User: How does a nanobody grip a site where greasy side chains on exposed strands lie among acidic and basic ones, so that covering the former can mean taking water away from the latter? The target is a Streptomyces ribosome-associated protein of the HPF/RaiA family.

Target sequence: MTSDKAQATPTVRLRSDGPVDKDTLDYARAKVDAVVSRPGLPAVTGEVRIVRAARHAEHPWLATADLRVGGHQVVVLAEEATGREVVDKLQDRLRRQTDKAAHAWDDGHRAAAPPWRGGRQSA

Starting nanobody: EVQLLESGGGEVQPGGSLRLSCAASGFTSGVIVRSWYRQAPGKQREWVSTIDLNGDIDYAESVKGRFTISRDNAKNTLYLQMSSLRAEDTAVYYCARRVFQHIGGRIEPTEKVWGQGTLVTVKP

This is the structural model for those sequences.
């Protein structure tokens, strides 16, 4: 018996600023998708940004992610010397943080406690 | 407005240990990412370790297993415990801080703030 099921399509928008080459953006798309499309995750939405400073700086590449994983906020930052390195670091950090958010989402389904409050932190 | 001051650098023998401190003064609102960087003579500054927005810790491969980053929120101080030091660890070590703030419904990073640095010399 086949079933009709609505699929939650992960919607993670990829943006860039500065002179970010196509190969780096394609790599970023693949690496981010490999994390956020894993089976067992709640719906993932949000934005990833890849930024390259126009001037030579010690770490000209910045990647940020601002995502929702089942309503739980995930914010990740990476800075590196090259585009490949910044994407690899972003993926590694995203994997860890989406795993944490998935565990918190599971706990919330068993308990009615709110798992998250806004993104503000003390100094 | 926020000022960062590193301390704890000095000379050490290979295999030795040092603990670096980074005291922050001033007030910051928002989500704070704290990092250590280092710069050897004639080289570009390289990333060493970060405590990210969520409290997760990561290390550069070259220091993994030897360095431990930590923080004391009550003292607004970031630490780097360095052990098994090698000659290639000789560098000026900098702490850095980046803040994420809510602007227009988005979380946006600010410019990174740097300390003045503390010199670590591992004698040959």
């Amino acid at each position: 018996m086949t079933s009709d099921k609505a699929q939650a399509t992960p919607t993670v928008r990829l943006r860039s600023d500065g002179p970010v080459d196509k190969d780096t953006l394609d790599y970023a798309r693949a690496k981010v998708d490999a994390v956020v499309s894993r089976p067992g995750l709640p719906a993932v939405t949000g934005e990833v940004r890849i930024v390259r400073a126009a001037r030579h700086a010690e770490h000209p590449w910045l990647a940020t992610a601002d995502l929702r994983v089942g309503g739980h906020q995930v914010v990740v930052l990476a800075e590196e010397a090259t585009g490949r390195e910044v994407v690899d670091k972003l993926q590694d950090r995203l994997r860890r943080q989406t795993d944490k958010a998935a565990h918190a989402w599971d706990d919330g389904h068993r308990a009615a406690a709110p798992p998250w409050r806004g993104g503000r932190q003390s100094a | 407005e926020v000022q960062l001051l590193e301390s704890g650098g000095g000379e050490v023998q290979p295999g030795g240990s040092l603990r670096l401190s980074c005291a922050a003064s001033g007030f910051t609102s928002g989500v704070i990412v704290r990092s250590w960087y280092r710069q050897a003579p004639g080289k570009q500054r390289e990333w060493v370790s970060t405590i990210d927005l969520n409290g997760d810790i990561d290390y550069a491969e070259s220091v993994k297993g030897r360095f431990t980053i930590s923080r004391d929120n009550a003292k607004n101080t970031l630490y780097l415990q360095m052990s098994s030091l090698r000659a290639e660890d000789t560098a000026v070590y900098y702490c850095a801080r980046r803040v994420f703030q809510h602007i227009g419904g988005r979380i946006e990073p600010t410019e990174k703030v740097w300390g003045q640095g503390t010199l670590v010399t591992v004698k040959p």

Advisor: It has to match both shape and charge, and single substitutions can show where each matters. However plausible, the structures and binding effects described here are predictions, not measurements. Each candidate is built on and compared with the reference, the best design so far. Numbering is sequential along each chain and follows no antibody scheme.

User: In the binder's CDR3, I107 rests against target D66 and V75. What does I107N do?

Advisor: Predicted affinity decreases, so the starting design remains the reference. The candidate cannot be placed reliably on the target, which leaves its contacts unknown. A polar amide is probably a poor replacement for a hydrocarbon beside target V75.

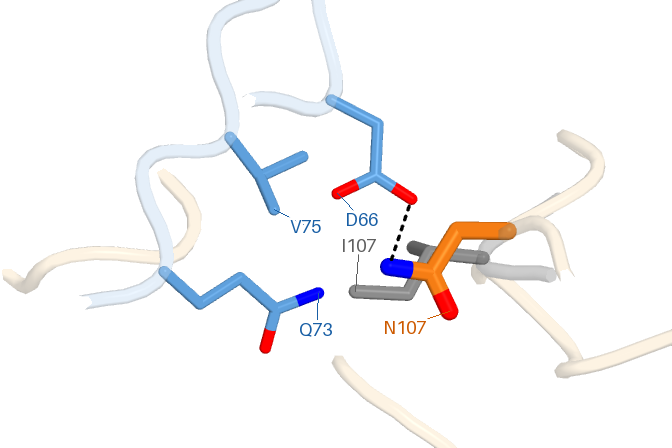
I107N near target D66, Q73 and V75, with the old side chain gray, the new one orange and target residues blue. These views use one predicted model apiece and draw its polar contacts as dashes; the description keeps to bonds found in a majority of the models.

User: D56 in CDR2 forms salt bridges with target R96 and K100 and a hydrogen bond with Q97. How about D56S?

Advisor: This candidate is less likely to bind, by the model, and is set aside. No dependable binding geometry emerges, but serine lacks the negative charge that presumably suits this basic helix.

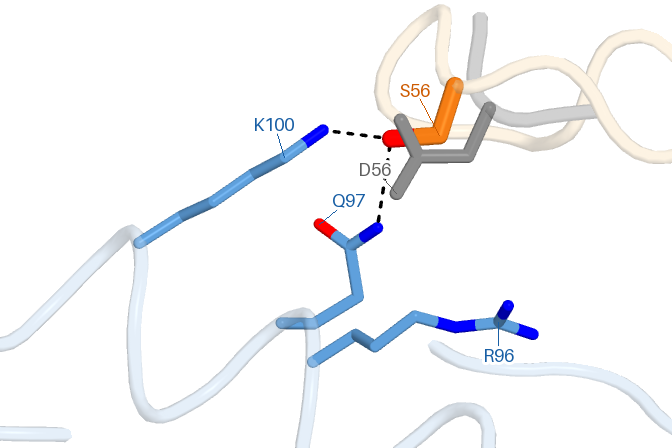
D56S beside target R96, Q97 and K100.

User: L53, also in CDR2, leans on target V75. What happens with L53F?

Advisor: Predicted affinity is higher, and this becomes the reference. F53 still meets target V75, while the binder shifts and its I107 loses contact with that valine. The broader ring may cover the hydrophobic strand surface better.

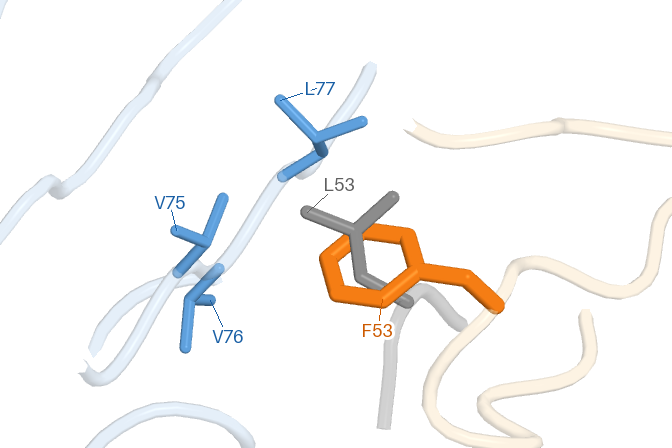
L53F with target V75, V76 and L77.

User: Binder D56 now lies against target R93 and pairs with the charges of R93 and R96. What follows from D56I?

Advisor: It is expected to be a much weaker binder, so aspartate stays. Its position on the target is uncertain. The likely cost is putting an uncharged, branched side chain where two arginines had an acidic partner.

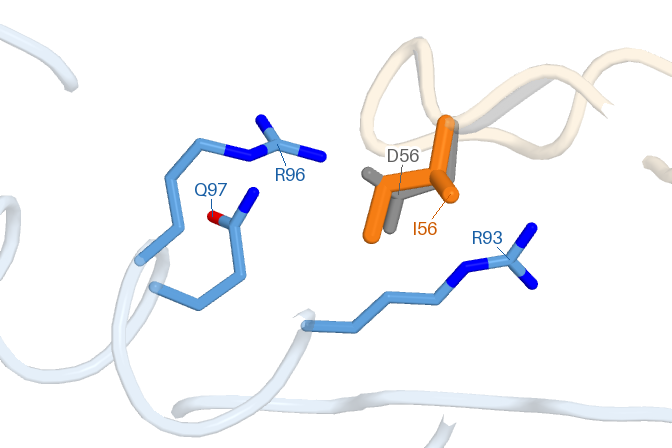
D56I laid onto the earlier design's pose, with target R93, R96 and Q97.

User: And D56E, replacing the same aspartate between target R93 and R96?

Advisor: Predicted affinity increases, and D56E joins L53F in the reference. The binder settles differently, with E56 keeping both salt bridges and the packing against target R93. Since the partners are unchanged, they don't explain the gain, though the extra methylene may let the charges meet more comfortably.

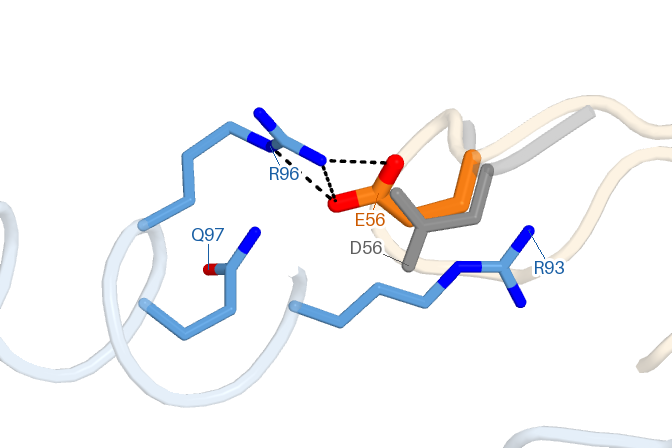
D56E alongside target R93, R96 and Q97.

User: F100 in CDR3 covers target L62 and L77. How does F100P fare?

Advisor: By the model, it is far less likely to bind, and F100 is retained. There is no trustworthy arrangement to inspect. Proline removes the aromatic surface and restricts the backbone, so both packing and loop shape could suffer.

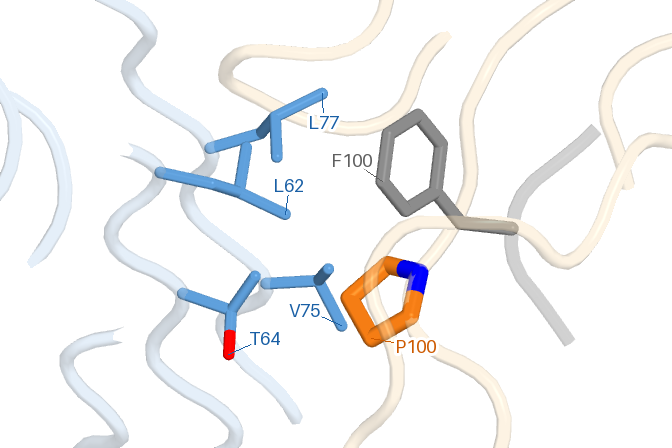
F100P near target L62, T64, V75 and L77.

User: V31 in CDR1 only grazes target V75, L77 and Q121. What about V31F?

Advisor: The candidate is expected to be a stronger binder, making V31F+L53F+D56E the reference. F31 sits against target V75. Elsewhere, binder F53 gains contact with target L77, and binder D58 with target K89. The larger side chain seems to fill space that valine could hardly reach.

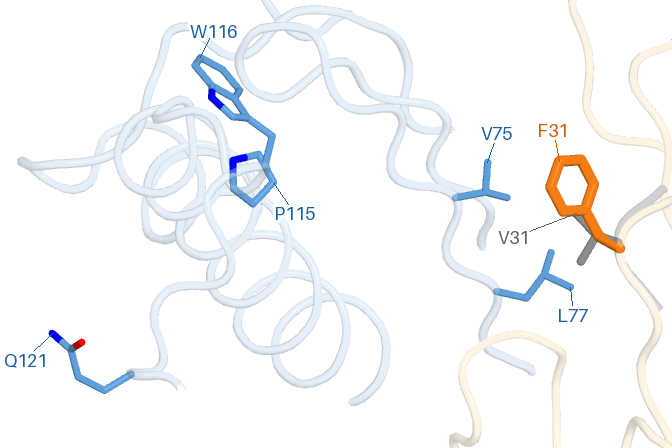
V31F with target V75, L77, P115, W116 and Q121.

User: Binder F53 now spans target V75 and L77. What comes of F53V?

Advisor: Predicted affinity decreases sharply, so phenylalanine stays. V53 reaches only target L77, and the binder moves. Some contacts form elsewhere, but binder W47 comes away from target H59, and binder E56 no longer lies against target R93. Valine is probably too short to bridge the hydrophobic patch.

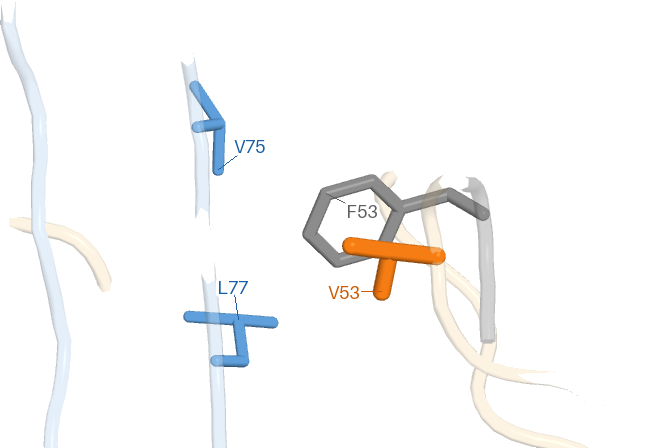
F53V beside target V75 and L77.

User: Back at binder F100, over target L62 and L77, what does F100L give?

Advisor: Predicted affinity is lower, and the reference holds. In a shifted pose, L100 touches target T64 and L77 but not L62, and binder H102 loses its packing against target D66. Together with the proline result, this suggests that the site prefers a broad, flat ring.

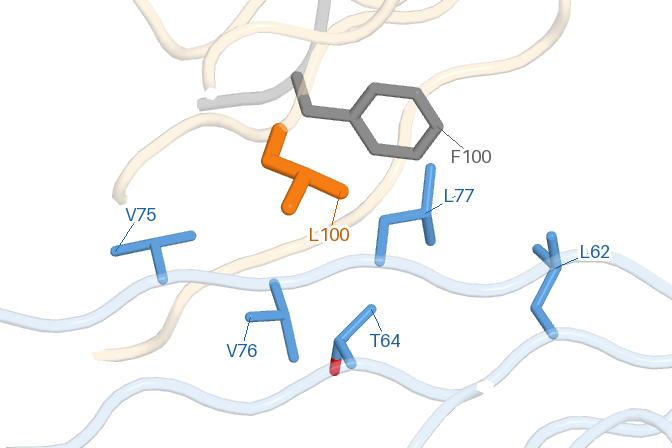
F100L among target L62, T64, V75, V76 and L77.

User: Binder I107 currently contacts target T64 and D66. What is the effect of I107L?

Advisor: Predicted affinity increases, and I107L is carried forward. L107 itself only brushes target T64, D66 and V75. As the binder readjusts, its V33 meets target L77, and its E56 gains a salt bridge to target R93 while losing a hydrogen bond to Q97. The benefit may come from this reseating, even though binder R106 approaches the like charge of target R15.

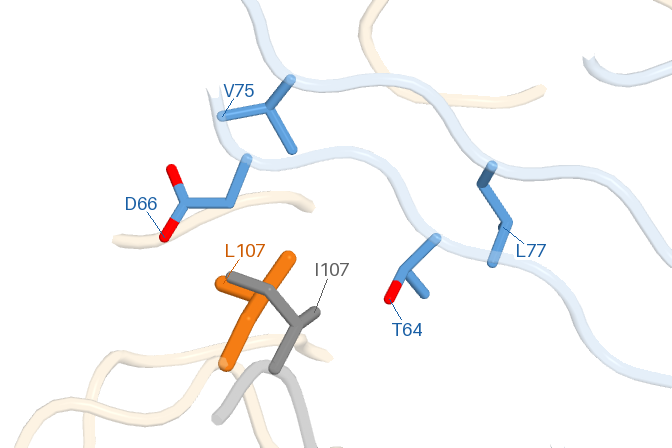
I107L with target T64, D66, V75 and L77.

User: R98 in CDR3 makes a salt bridge with target E79. How does R98T compare?

Advisor: It is expected to be a weaker binder and is not kept. T98 has no lasting contact with the target, and binder V33 and F100 lose touch with target L77 and L62, respectively. Threonine presumably lacks both the reach and the charge to engage the glutamate.

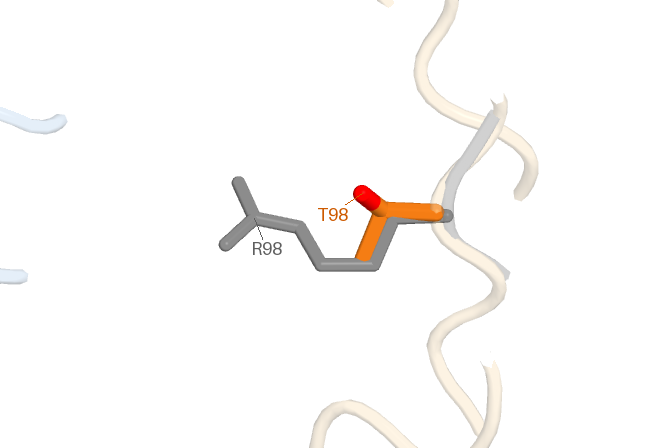
R98T, with the old binder laid onto the new pose and no target residue close enough to draw.

User: Binder E56 runs along target R93 and forms ion pairs with R93 and R96. What does E56I change?

Advisor: Predicted affinity is lower, so glutamate remains. I56 still touches target R93, but both salt bridges are gone. A new pairing of binder R106 with target E47 apparently cannot make up for them.

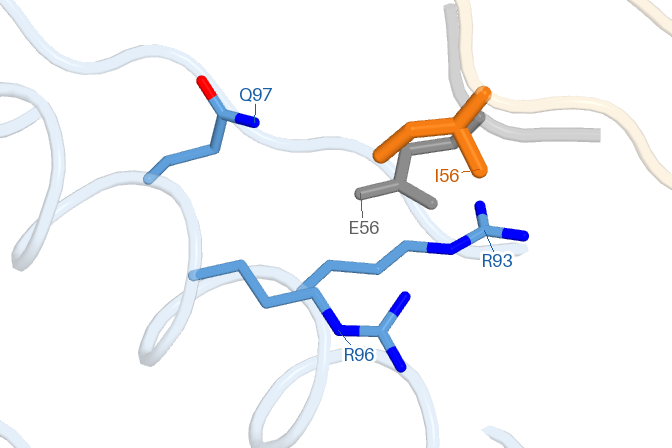
E56I next to target R93, R96 and Q97.

User: What if binder R98, the partner of target E79, takes the substitution R98S?

Advisor: Binding becomes much less likely, by the model, and arginine stays. S98 makes no consistent contact, and binder E56 loses its bridge to target R93, as it also does with R98T. Both results point to the value of the charge pair with target E79, though the contacts don't explain why serine costs more.

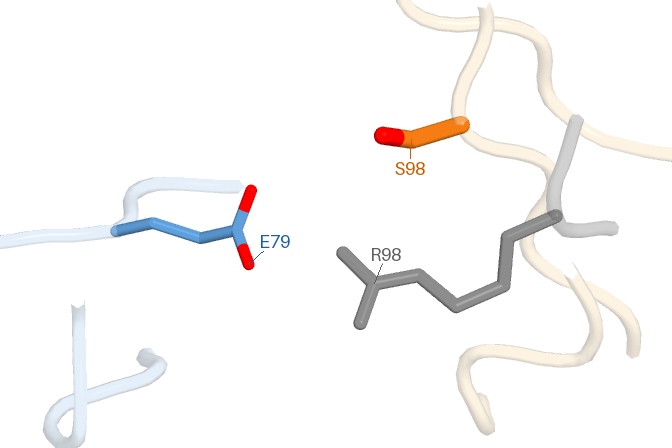
R98S with target E79.

User: N54 in CDR2 hydrogen-bonds to the backbone of target V75 and rests on Q97. What about N54S?

Advisor: Predicted affinity is far lower, leaving the reference as it is. S54 only skims those two target residues, and binder E56 trades its bridge to target R93 for a hydrogen bond to Q97. Serine can form hydrogen bonds too, but is probably too short to hold this backbone.

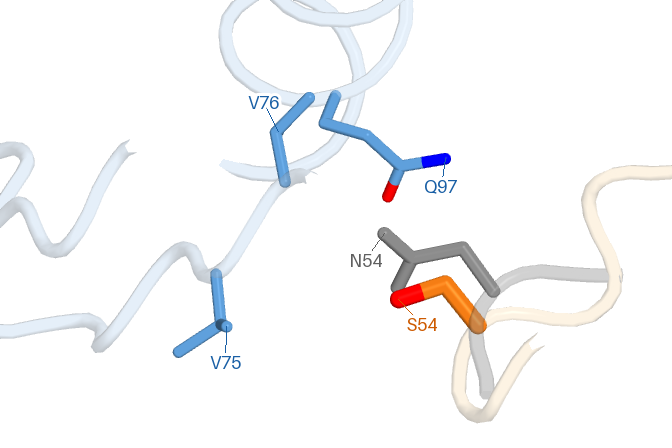
N54S near target V75, V76 and Q97.

User: Returning to binder F53, on target V75 and L77, how does F53W do?

Advisor: Predicted affinity is about the same, and the reference keeps F53. W53 contacts target V75, V76 and L77 and donates a hydrogen bond to the V75 backbone. The larger ring evidently fits, but the cost of accommodating it may offset the added interactions.

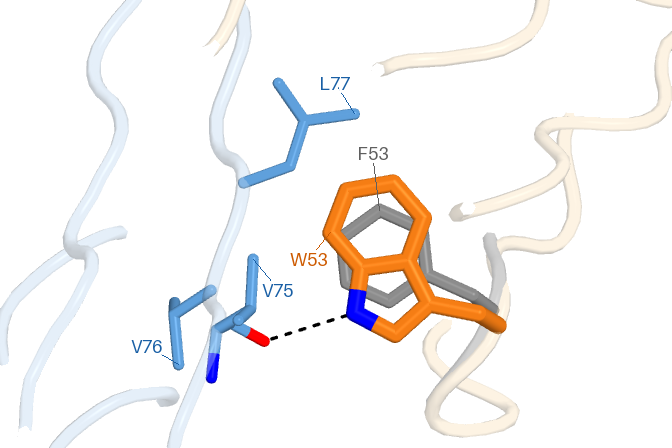
F53W beside target V75, V76 and L77.

User: And E56V, at the binder glutamate that bridges to target R93 and R96?

Advisor: There is a large decrease in predicted affinity, so the candidate is dropped. V56 touches target R93 without either salt bridge. Every uncharged replacement tried here does worse than the acid it replaces, which suggests that packing cannot stand in for charge.

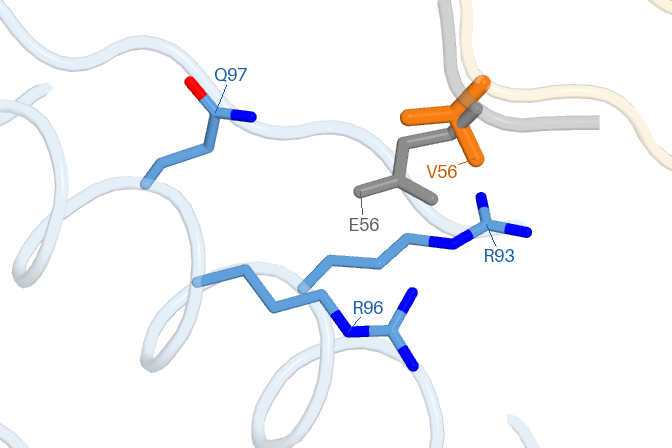
E56V alongside target R93, R96 and Q97.

User: F53Y adds a hydroxyl to the binder ring that covers target V75 and L77. What is the result?

Advisor: This is expected to be a far weaker binder, and F53 stays. Y53 keeps no stable hold on the target, and binder E56 loses its bridge to target R93. Since tryptophan is tolerated, size alone is an unlikely cause. A hydroxyl at the ring's tip may be unable to shed its water and find a partner in this patch.

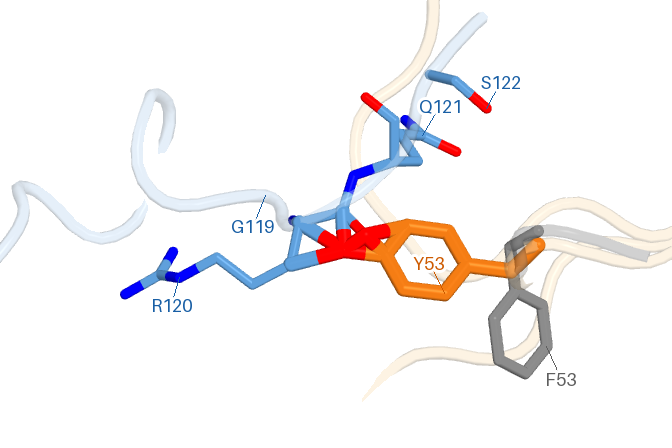
F53Y, with the old binder laid onto the new pose and target G119, R120, Q121 and S122 drawn.

User: What does N54L do to the binder asparagine that bonds to the target's V75 backbone and touches Q97?

Advisor: Predicted affinity decreases, and asparagine is retained. L54 preserves the contact with target Q97, but its side chain cannot make the hydrogen bond. That remaining packing may be why leucine costs less than serine.

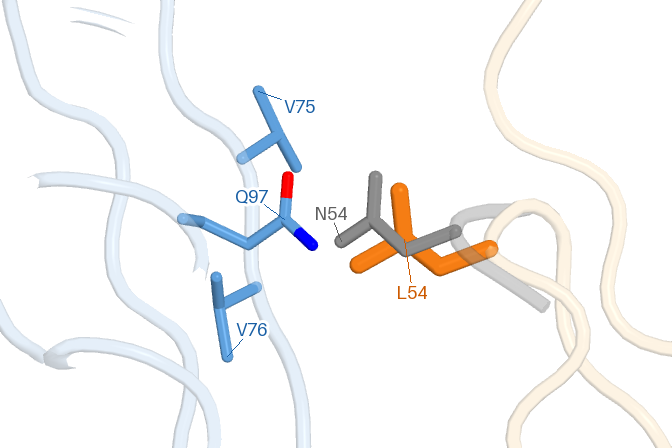
N54L with target V75, V76 and Q97.

User: Which design ranks highest overall?

Advisor: The one carrying V31F+L53F+D56E+I107L. Its predicted affinity is much higher than that of the starting design, and its interface is modelled with confidence.

Its sequence: EVQLLESGGGEVQPGGSLRLSCAASGFTSGFIVRSWYRQAPGKQREWVSTIDFNGEIDYAESVKGRFTISRDNAKNTLYLQMSSLRAEDTAVYYCARRVFQHIGGRLEPTEKVWGQGTLVTVKP

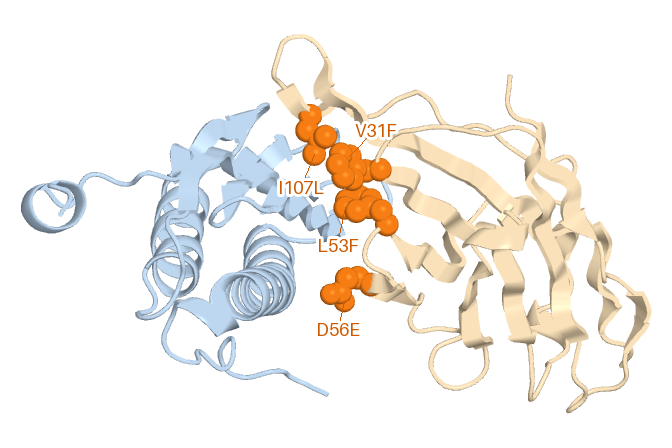
The whole final complex, with the target pale blue, the binder pale orange and the side chains changed by V31F+L53F+D56E+I107L as orange spheres.

User: So what does this target want from a binder?

Advisor: The predictions favor a hydrophobic center flanked by matched charges. In the center, binder F31, V33, F53 and F100 cover the strand surface formed by target L62, V75 and L77. Phenylalanine does well at binder positions 31, 53 and 100, with tryptophan comparable at 53. Leucine is preferred at 107, perhaps for how it lets the binder sit, since it makes little contact itself.

Around that center, they favor asparagine at binder position 54 to reach the target's V75 backbone, an acid at 56, preferably glutamate, facing target R93 and R96, and arginine at 98 facing target E79. Binder D58 also pairs with target K89 and R93, binder W47 rests on target H59, and binder H102 hydrogen-bonds to target D66, although no substitution tests these three.

The changes to avoid in the binder, by these predictions, are uncharged residues at 56, short neutral ones at 98, loss of the amide at 54, an aliphatic side chain or tyrosine at 53, proline or leucine at 100, and asparagine at 107.